# Nanobody mutations at the surface of a Bacillota methylase

A lysine projects from a helix beside hydrophobic side chains, offering both a charged tip and a long carbon stem. It belongs to our target, a Bacillota methylase involved in ubiquinone/menaquinone biosynthesis.

Target sequence: MEIKWEQEWDKIYKDQGEVQIDVLPTARVAADIFRKNNCKNIMDLGCGTGRHSIYLAERGFKIYATDISETGLEITRSKAERLNLSNIEFKQHDMRNISFYNDSFDGILCLWTTGHGTLEDSRENVNEIYRVLKPNGVVVIDYVSIDDENYGKGKAIEKDTFINNVEGEENIPHHYSTAEELKELYSNFSKINIIPIDYYFNDKYGNKHTIKAFVVISIK

Starting nanobody (VHH): QVQLVESGGGLVQAGGSLRLSCAASGFTSSYDTMAWFRRAPGKEREFVAAIIGSEDTTFYTDSVKGRFTISRDHAKNTVSLQMNSLRPEDTAVYYCATFSILNLDLYWGQGTRVTVSA

In silico complex, binder last:
Amino acid sequence: MEIKWEQEWDKIYKDQGEVQIDVLPTARVAADIFRKNNCKNIMDLGCGTGRHSIYLAERGFKIYATDISETGLEITRSKAERLNLSNIEFKQHDMRNISFYNDSFDGILCLWTTGHGTLEDSRENVNEIYRVLKPNGVVVIDYVSIDDENYGKGKAIEKDTFINNVEGEENIPHHYSTAEELKELYSNFSKINIIPIDYYFNDKYGNKHTIKAFVVISIK
Amino acid sequence: QVQLVESGGGLVQAGGSLRLSCAASGFTSSYDTMAWFRRAPGKEREFVAAIIGSEDTTFYTDSVKGRFTISRDHAKNTVSLQMNSLRPEDTAVYYCATFSILNLDLYWGQGTRVTVSA
């Protein structure tokens, strides 16, 4: 299957504008982790419209806000300019081929992003995260669980991956993970923590949703 | 080594209140994340509430918002869960958890049972 990721995400951001604005609890925990571990250069991988990039920049980190969508990055850039934040750099790239050298970042944040693809897309992304993290670098990333309510909806395109199953993201595959799968994907990291979490949000119609997820916190 | 000991569980009638406490030891606590999870019979462990960072930012699962309050005493290194307006569906074993941001490790208590009768 060939998915035109940039075009699909550009369309979502152009059609919907800012999709999510509230800072996730996981991003707040990540900021504390990064500070306690003396992380200075942080990449927000799949930053979307910038809620977490802005949050971290306001707290003094040097942020590389990256996304496949130029539209999302321009929204993030406009927010940073309005807030007079100069400690954010912007880069468009595909997370399966990260446009930075080996050993570039102290920390990587990647929230509500990785499940938008197949298992092999996730494996490619994990390999690139490992590559661009410095030794002892920390990644904080999440994955949607097979226990999520949207698991099994739409059309299966491989085991645990479905398309046309999430409103507003109909053309984007969604892969659902188990803790066992994530342990295997992160097996090259020196430390692996997999923490179940529930996220809650309201959609644009005011309907409440729960996302059942795993947060992975790992050290290179 | 981190150890977490929960207390305050018990039997209570619907509409009643309980206060759970969790004492952390063997850990030079400061502003690690502390949380409560629960496991109802035959179900998976689910998130209930968390208190995060030096500002004590709180988060709750929707089903307990407005009824449960998480709080932390930094001097005693304890986290508490005040549970008001209890319902039979709140019946579960409640677990205290902490994520050590220095060790990057998750620690669990042994749990305390809460039973809410109709």

All structures and binding outcomes here are computed, with no experiment behind them. Numbering runs sequentially along each chain, not by an antibody scheme. Each design modifies the incumbent, the best so far, and only a winner's mutations carry forward.

1. What do I52F and I101Y do to affinity? They raise it greatly, in prediction. In CDR3, Tyr101 keeps isoleucine's contacts with target Asp32, Ile33, Lys36 and Asn37 and also reaches Val29. In CDR2, Phe52 extends from target Val29 to Pro25 and Arg28. The rings probably cover the helix more fully, though their shares cannot be separated. Both carry forward.

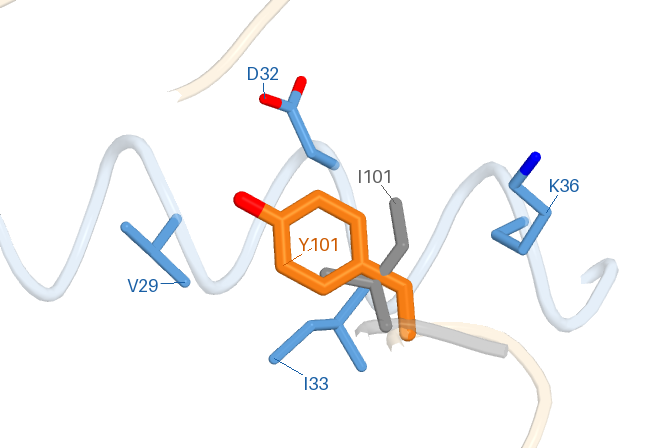
Binder I101Y beside target Val29, Asp32, Ile33 and Lys36, with the old side chain gray, the new orange and the target's residues blue. In every panel, a dashed line is a polar contact in that particular model; the text follows the consensus of the predictions, so the two can differ.

2. Would the F52S, F59I variant bind better or worse than the incumbent? Worse, by prediction. Binder Ser52 only grazes target Val29, while Ile59 keeps target Pro25 and Ile197 but gives up Asp198 and Tyr200. New contacts elsewhere apparently cannot repay the lost aromatic packing.

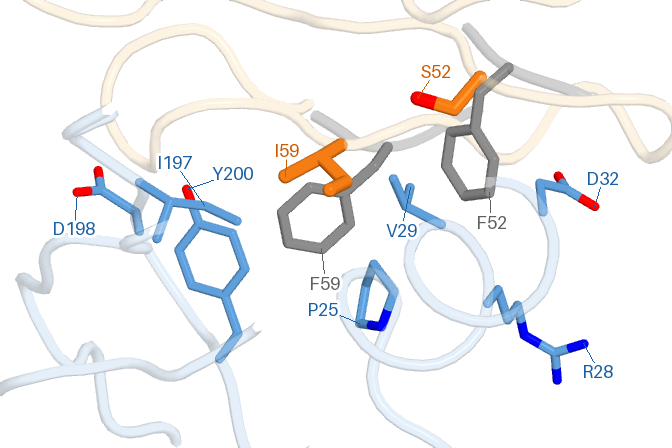
F59I and F52S near target Pro25, Val29, Ile197 and Tyr200.

3. Does the F52W, F99Q variant bind more tightly? No; predicted binding is far weaker, with no reliable placement. Binder Phe99 normally rests against target Ile33, Asn193 and Ile217. Glutamine may be too polar there, or tryptophan too bulky beside target Val29.

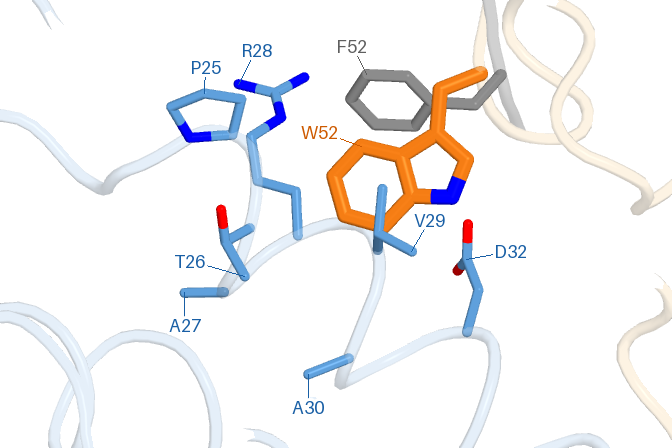
F52W laid onto the incumbent's pose, near target Pro25, Arg28 and Val29.

4. Do L102E and L106Y improve recognition of the target? No, modelled recognition worsens sharply. In the incumbent, Leu102 leans on target Lys36 and Leu106 makes a backbone hydrogen bond to target Asn193. Glutamate might seem a natural partner for lysine, but the variant has no dependable pose to explain the loss.

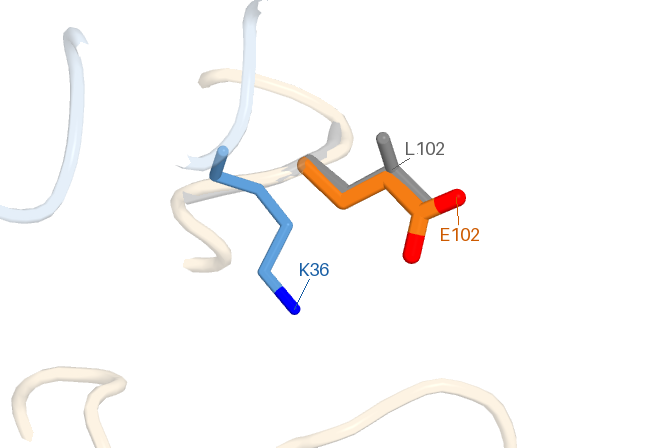
L102E beside target Lys36.

5. True or false: would E55W and Y101W boost affinity? False; predicted affinity falls steeply, and the binding geometry becomes uncertain. Binder Glu55 only brushes target Arg28, whereas Tyr101 fits along the helix. Crowding at position 101 is plausible, but either tryptophan could be responsible.

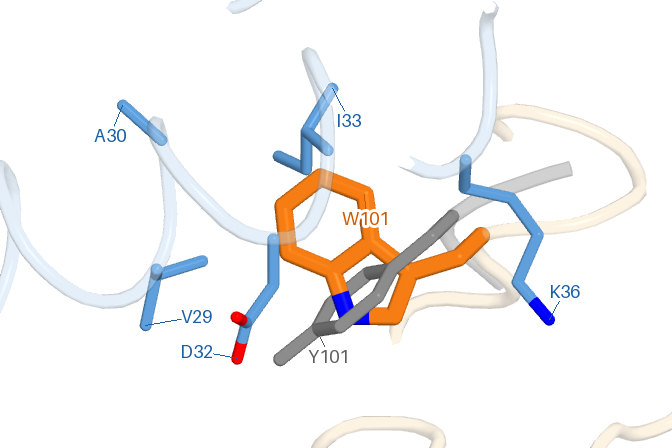
Y101W laid onto the incumbent's pose, near target Val29, Ile33 and Lys36.

6. Do Y31T and L104I favour or disfavour binding? They are predicted to favour it. Binder Ile104 keeps the backbone hydrogen bond to target Asn193 and packing against Ile219, while leaving Asn37. Thr31 skims target Lys36, which gains a hydrogen bond from binder Ser29 and a salt bridge from binder Asp32. Removing a tyrosine with no steady contact may let CDR1 approach. Both mutations carry forward.

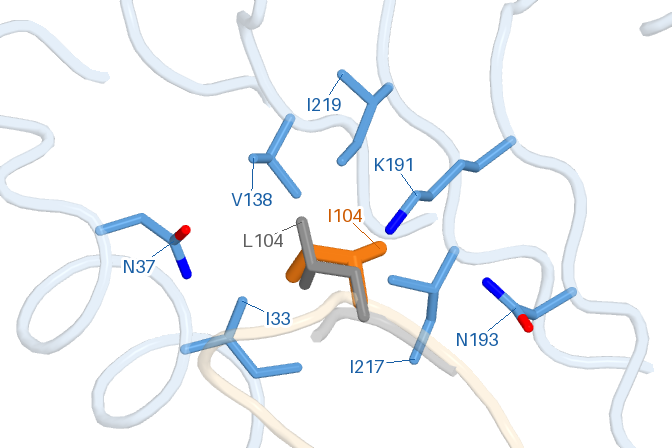
L104I among target Asn37, Asn193, Ile217 and Ile219.

7. What do Y101N, L102W and D105G do to affinity? They lower the computed affinity greatly, leaving no convincing pose. The binder gives up the Tyr101 ring and the Asp105 salt bridge to target Lys191, and adds bulk near target Lys36 and Asn37. Any of these could matter.

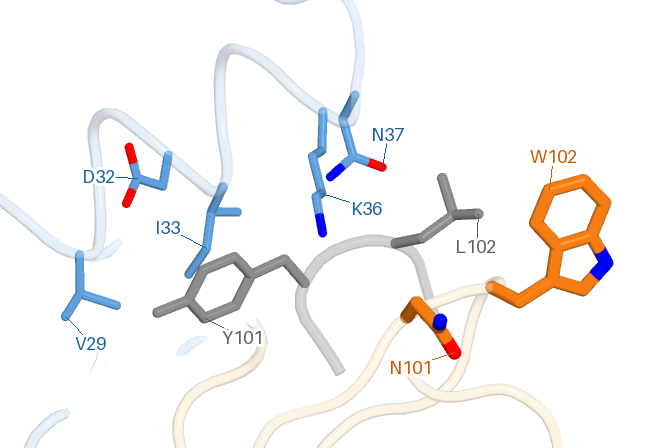
Y101N and L102W laid onto the incumbent's pose, near target Val29, Lys36 and Asn37.

8. Would the T31I, G53A, F59Y variant bind better or worse? Better, by prediction. Binder Tyr59 still packs against target Pro25, Ile197 and Tyr200, and now hydrogen-bonds to the Asp198 backbone, presumably through its hydroxyl. Binder Ile31 and Ala53 make no lasting contact but could influence loop shape. Elsewhere, binder Glu46 pairs with target Lys212, and Ser30 replaces Ser29 at target Lys36. All three mutations carry forward, with no individual credit.

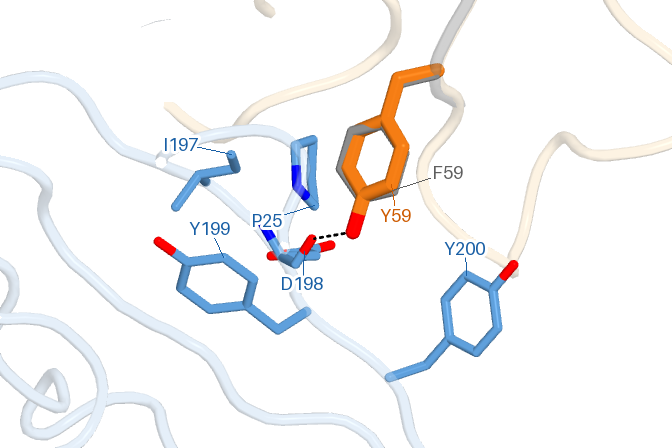
F59Y beside target Pro25, Ile197, Asp198 and Tyr200.

9. Does the F52I, Y101I variant bind more tightly? No; binding is expected to be far weaker. Binder Ile52 still meets target Val29, but Ile101 falls short of it while retaining the other helix contacts. This reverses the first design's mutations and again suggests that aromatic reach matters.

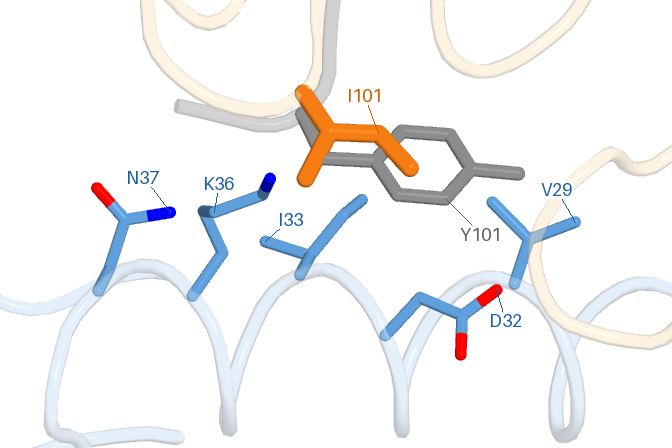
Y101I beside target Val29, Asp32, Ile33 and Lys36.

10. Do the binder mutations D32Y and Y101L improve recognition? No, predicted recognition is much poorer. Binder Tyr32 forfeits the salt bridge to target Lys36 and finds no stable partner, while Leu101 misses target Val29. Lost charge pairing and shorter reach may both contribute.

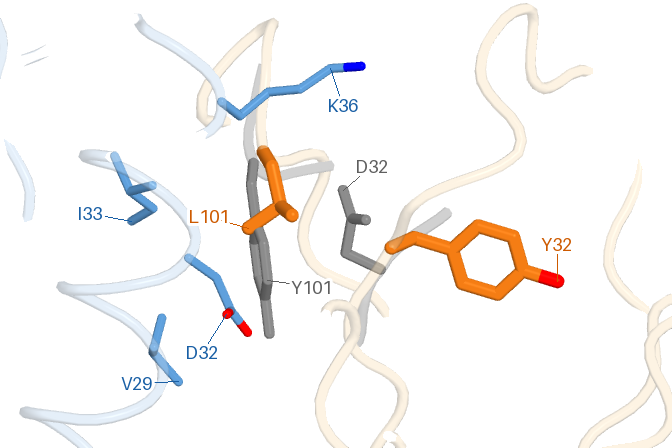
Binder Y101L and D32Y near target Val29, Asp32, Ile33 and Lys36.

11. True or false: would Y59F and I104L boost affinity? False; modelled affinity goes down. Binder Phe59 lacks the hydroxyl to bond with target Asp198 and here loses steady contact altogether. Leu104 keeps isoleucine's contacts and adds target Ser218. That points toward position 59, though the pair does not isolate it.

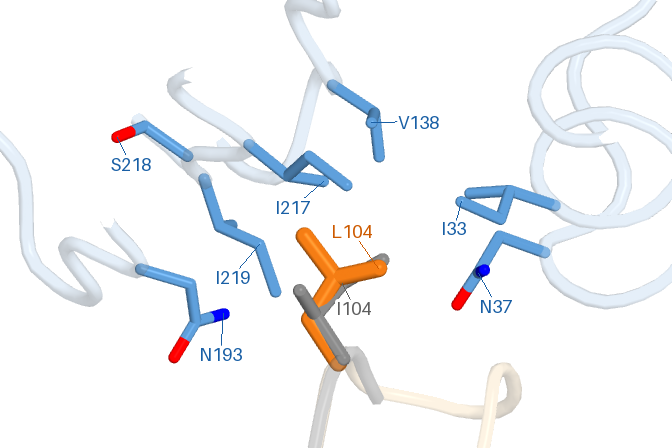
I104L among target Asn193, Ile217, Ser218 and Ile219.

12. Do Y101V and L102R favour or disfavour binding? They strongly disfavour it, in prediction. Binder Val101 no longer reaches target Val29. Arg102 replaces a lightly touching leucine with a positive charge beside target Lys36, which loses its bonds to binder Ser30 and Asp32. Repulsion probably compounds the reduced packing.

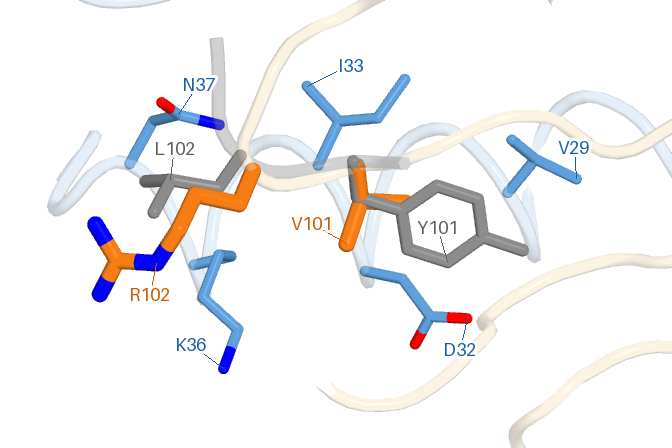
Y101V and L102R near target Val29, Lys36 and Asn37.

13. What do F52H and L106A do to affinity? Predicted affinity drops sharply, and no trustworthy pose emerges. The incumbent's Phe52 covers target Val29, and its Leu106 lies against target Asn193 and Ile195. A more polar ring and a shortened side chain may weaken both patches.

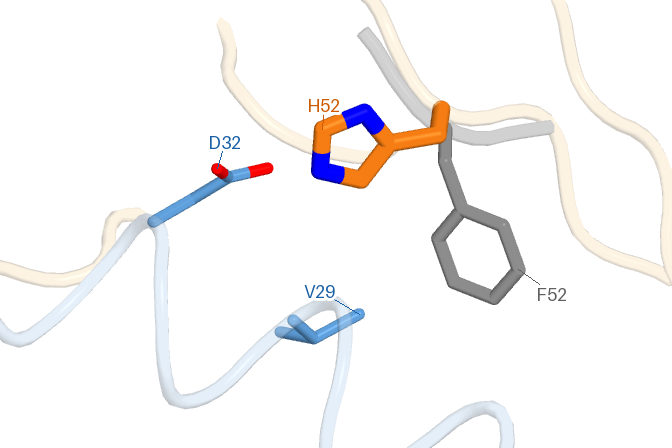
F52H laid onto the incumbent's pose, near target Val29 and Asp32.

14. Would the Y59F, I104L, L106Y variant bind better or worse? Far worse, as modelled. The binder shifts: Tyr106 leaves target Ile195 and scarcely meets Asn193, Leu104 loses the backbone bond to target Asn193, and Phe59 keeps only target Ile197. Adding L106Y to design 11 deepens the loss, suggesting that tyrosine fits this strand poorly.

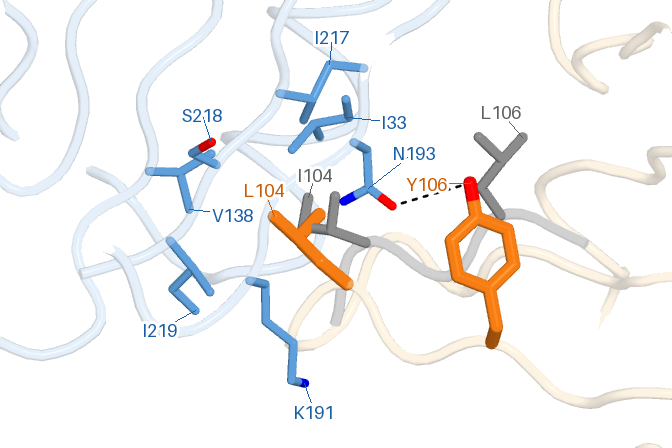
I104L and L106Y near target Lys191, Asn193, Ile217 and Ile219.

15. Does the Y101R, N103W, I104E variant bind more tightly? No; computed binding is much weaker, and its placement is unresolved. In the incumbent's pose, arginine would approach target Lys36 and glutamate would face hydrophobic target Ile217 and Ile219. Tryptophan might also disturb the backbone bonds from binder Asn103 to target Asn37 and Lys191.

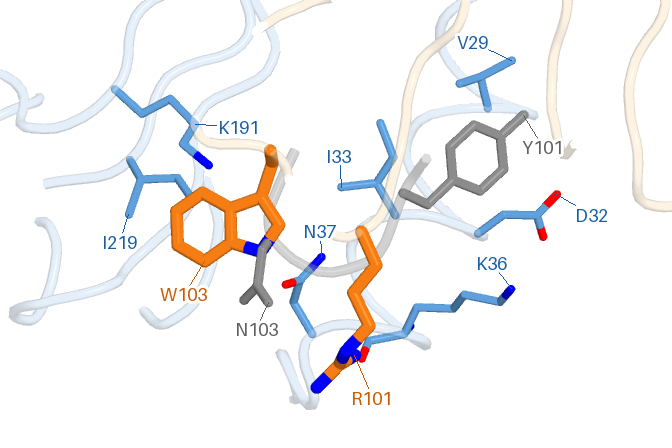
Y101R and N103W laid onto the incumbent's pose, near target Lys36, Asn37 and Lys191.

16. Do the binder mutations D32Q and F99W improve recognition? No, predicted recognition worsens greatly. Neutral Gln32 cannot keep the salt bridge to target Lys36, and Trp99 trades target Ile33 for Ile195 while retaining Ile217. Either could loosen the hold on the helix.

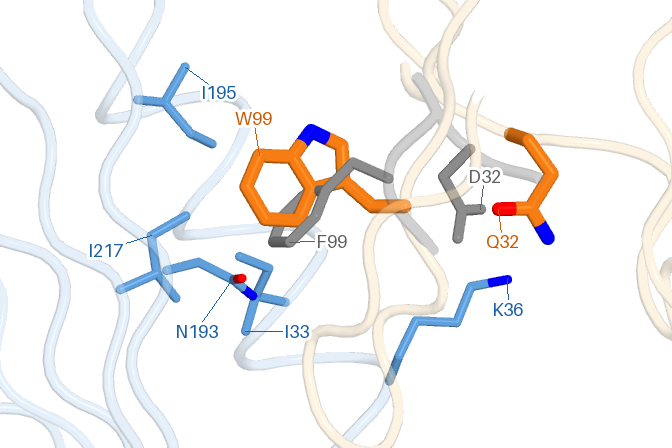
F99W and D32Q near target Ile33, Lys36, Ile195 and Ile217.

Design 8 is the best overall, with a confidently modelled interface and far better predicted binding than the start. It carries Y31I, I52F, G53A, F59Y, I101Y and L104I.

Final sequence: QVQLVESGGGLVQAGGSLRLSCAASGFTSSIDTMAWFRRAPGKEREFVAAIFASEDTTYYTDSVKGRFTISRDHAKNTVSLQMNSLRPEDTAVYYCATFSYLNIDLYWGQGTRVTVSA

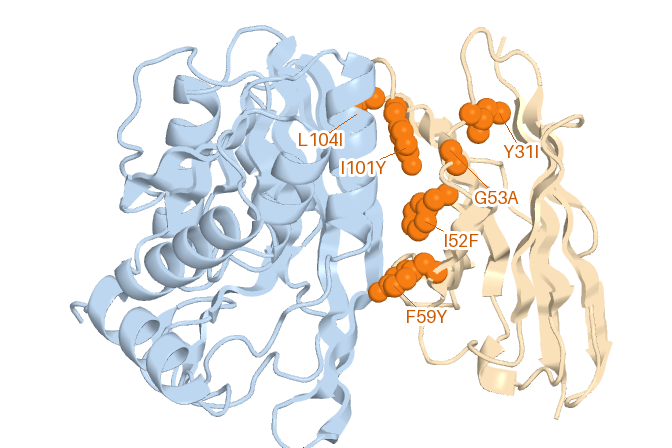
The final complex, with the target pale blue, the binder pale orange and side chains that differ from the start as orange spheres.

What does this target want from a binder? Along its helix, the predictions favour aromatic cover: binder Phe52 on target Val29, Tyr101 spanning target Val29 to Lys36, and Phe99 bridging target Ile33 and the strand residue Ile217. Along the strands, they favour binder Tyr59 bonding to the target's Asp198 backbone, with aliphatic Ile104 against target Ile217 and Ile219, and Leu106 against target Ile195. Acidic binder residues Asp32, Glu46, Asp62 and Asp105 pair with target Lys36, Lys212, Lys208 and Lys191, respectively.

Because the mutations come in groups, single-position preferences remain inferences. The predictions argue against replacing binder Tyr101, shrinking or enlarging Phe52 or Leu106, burying polar groups at positions 99 and 104, and facing target Lys36 with a positive charge or removing its acidic partner. Bulk alone does not help: every design that adds a tryptophan is predicted to bind far worse.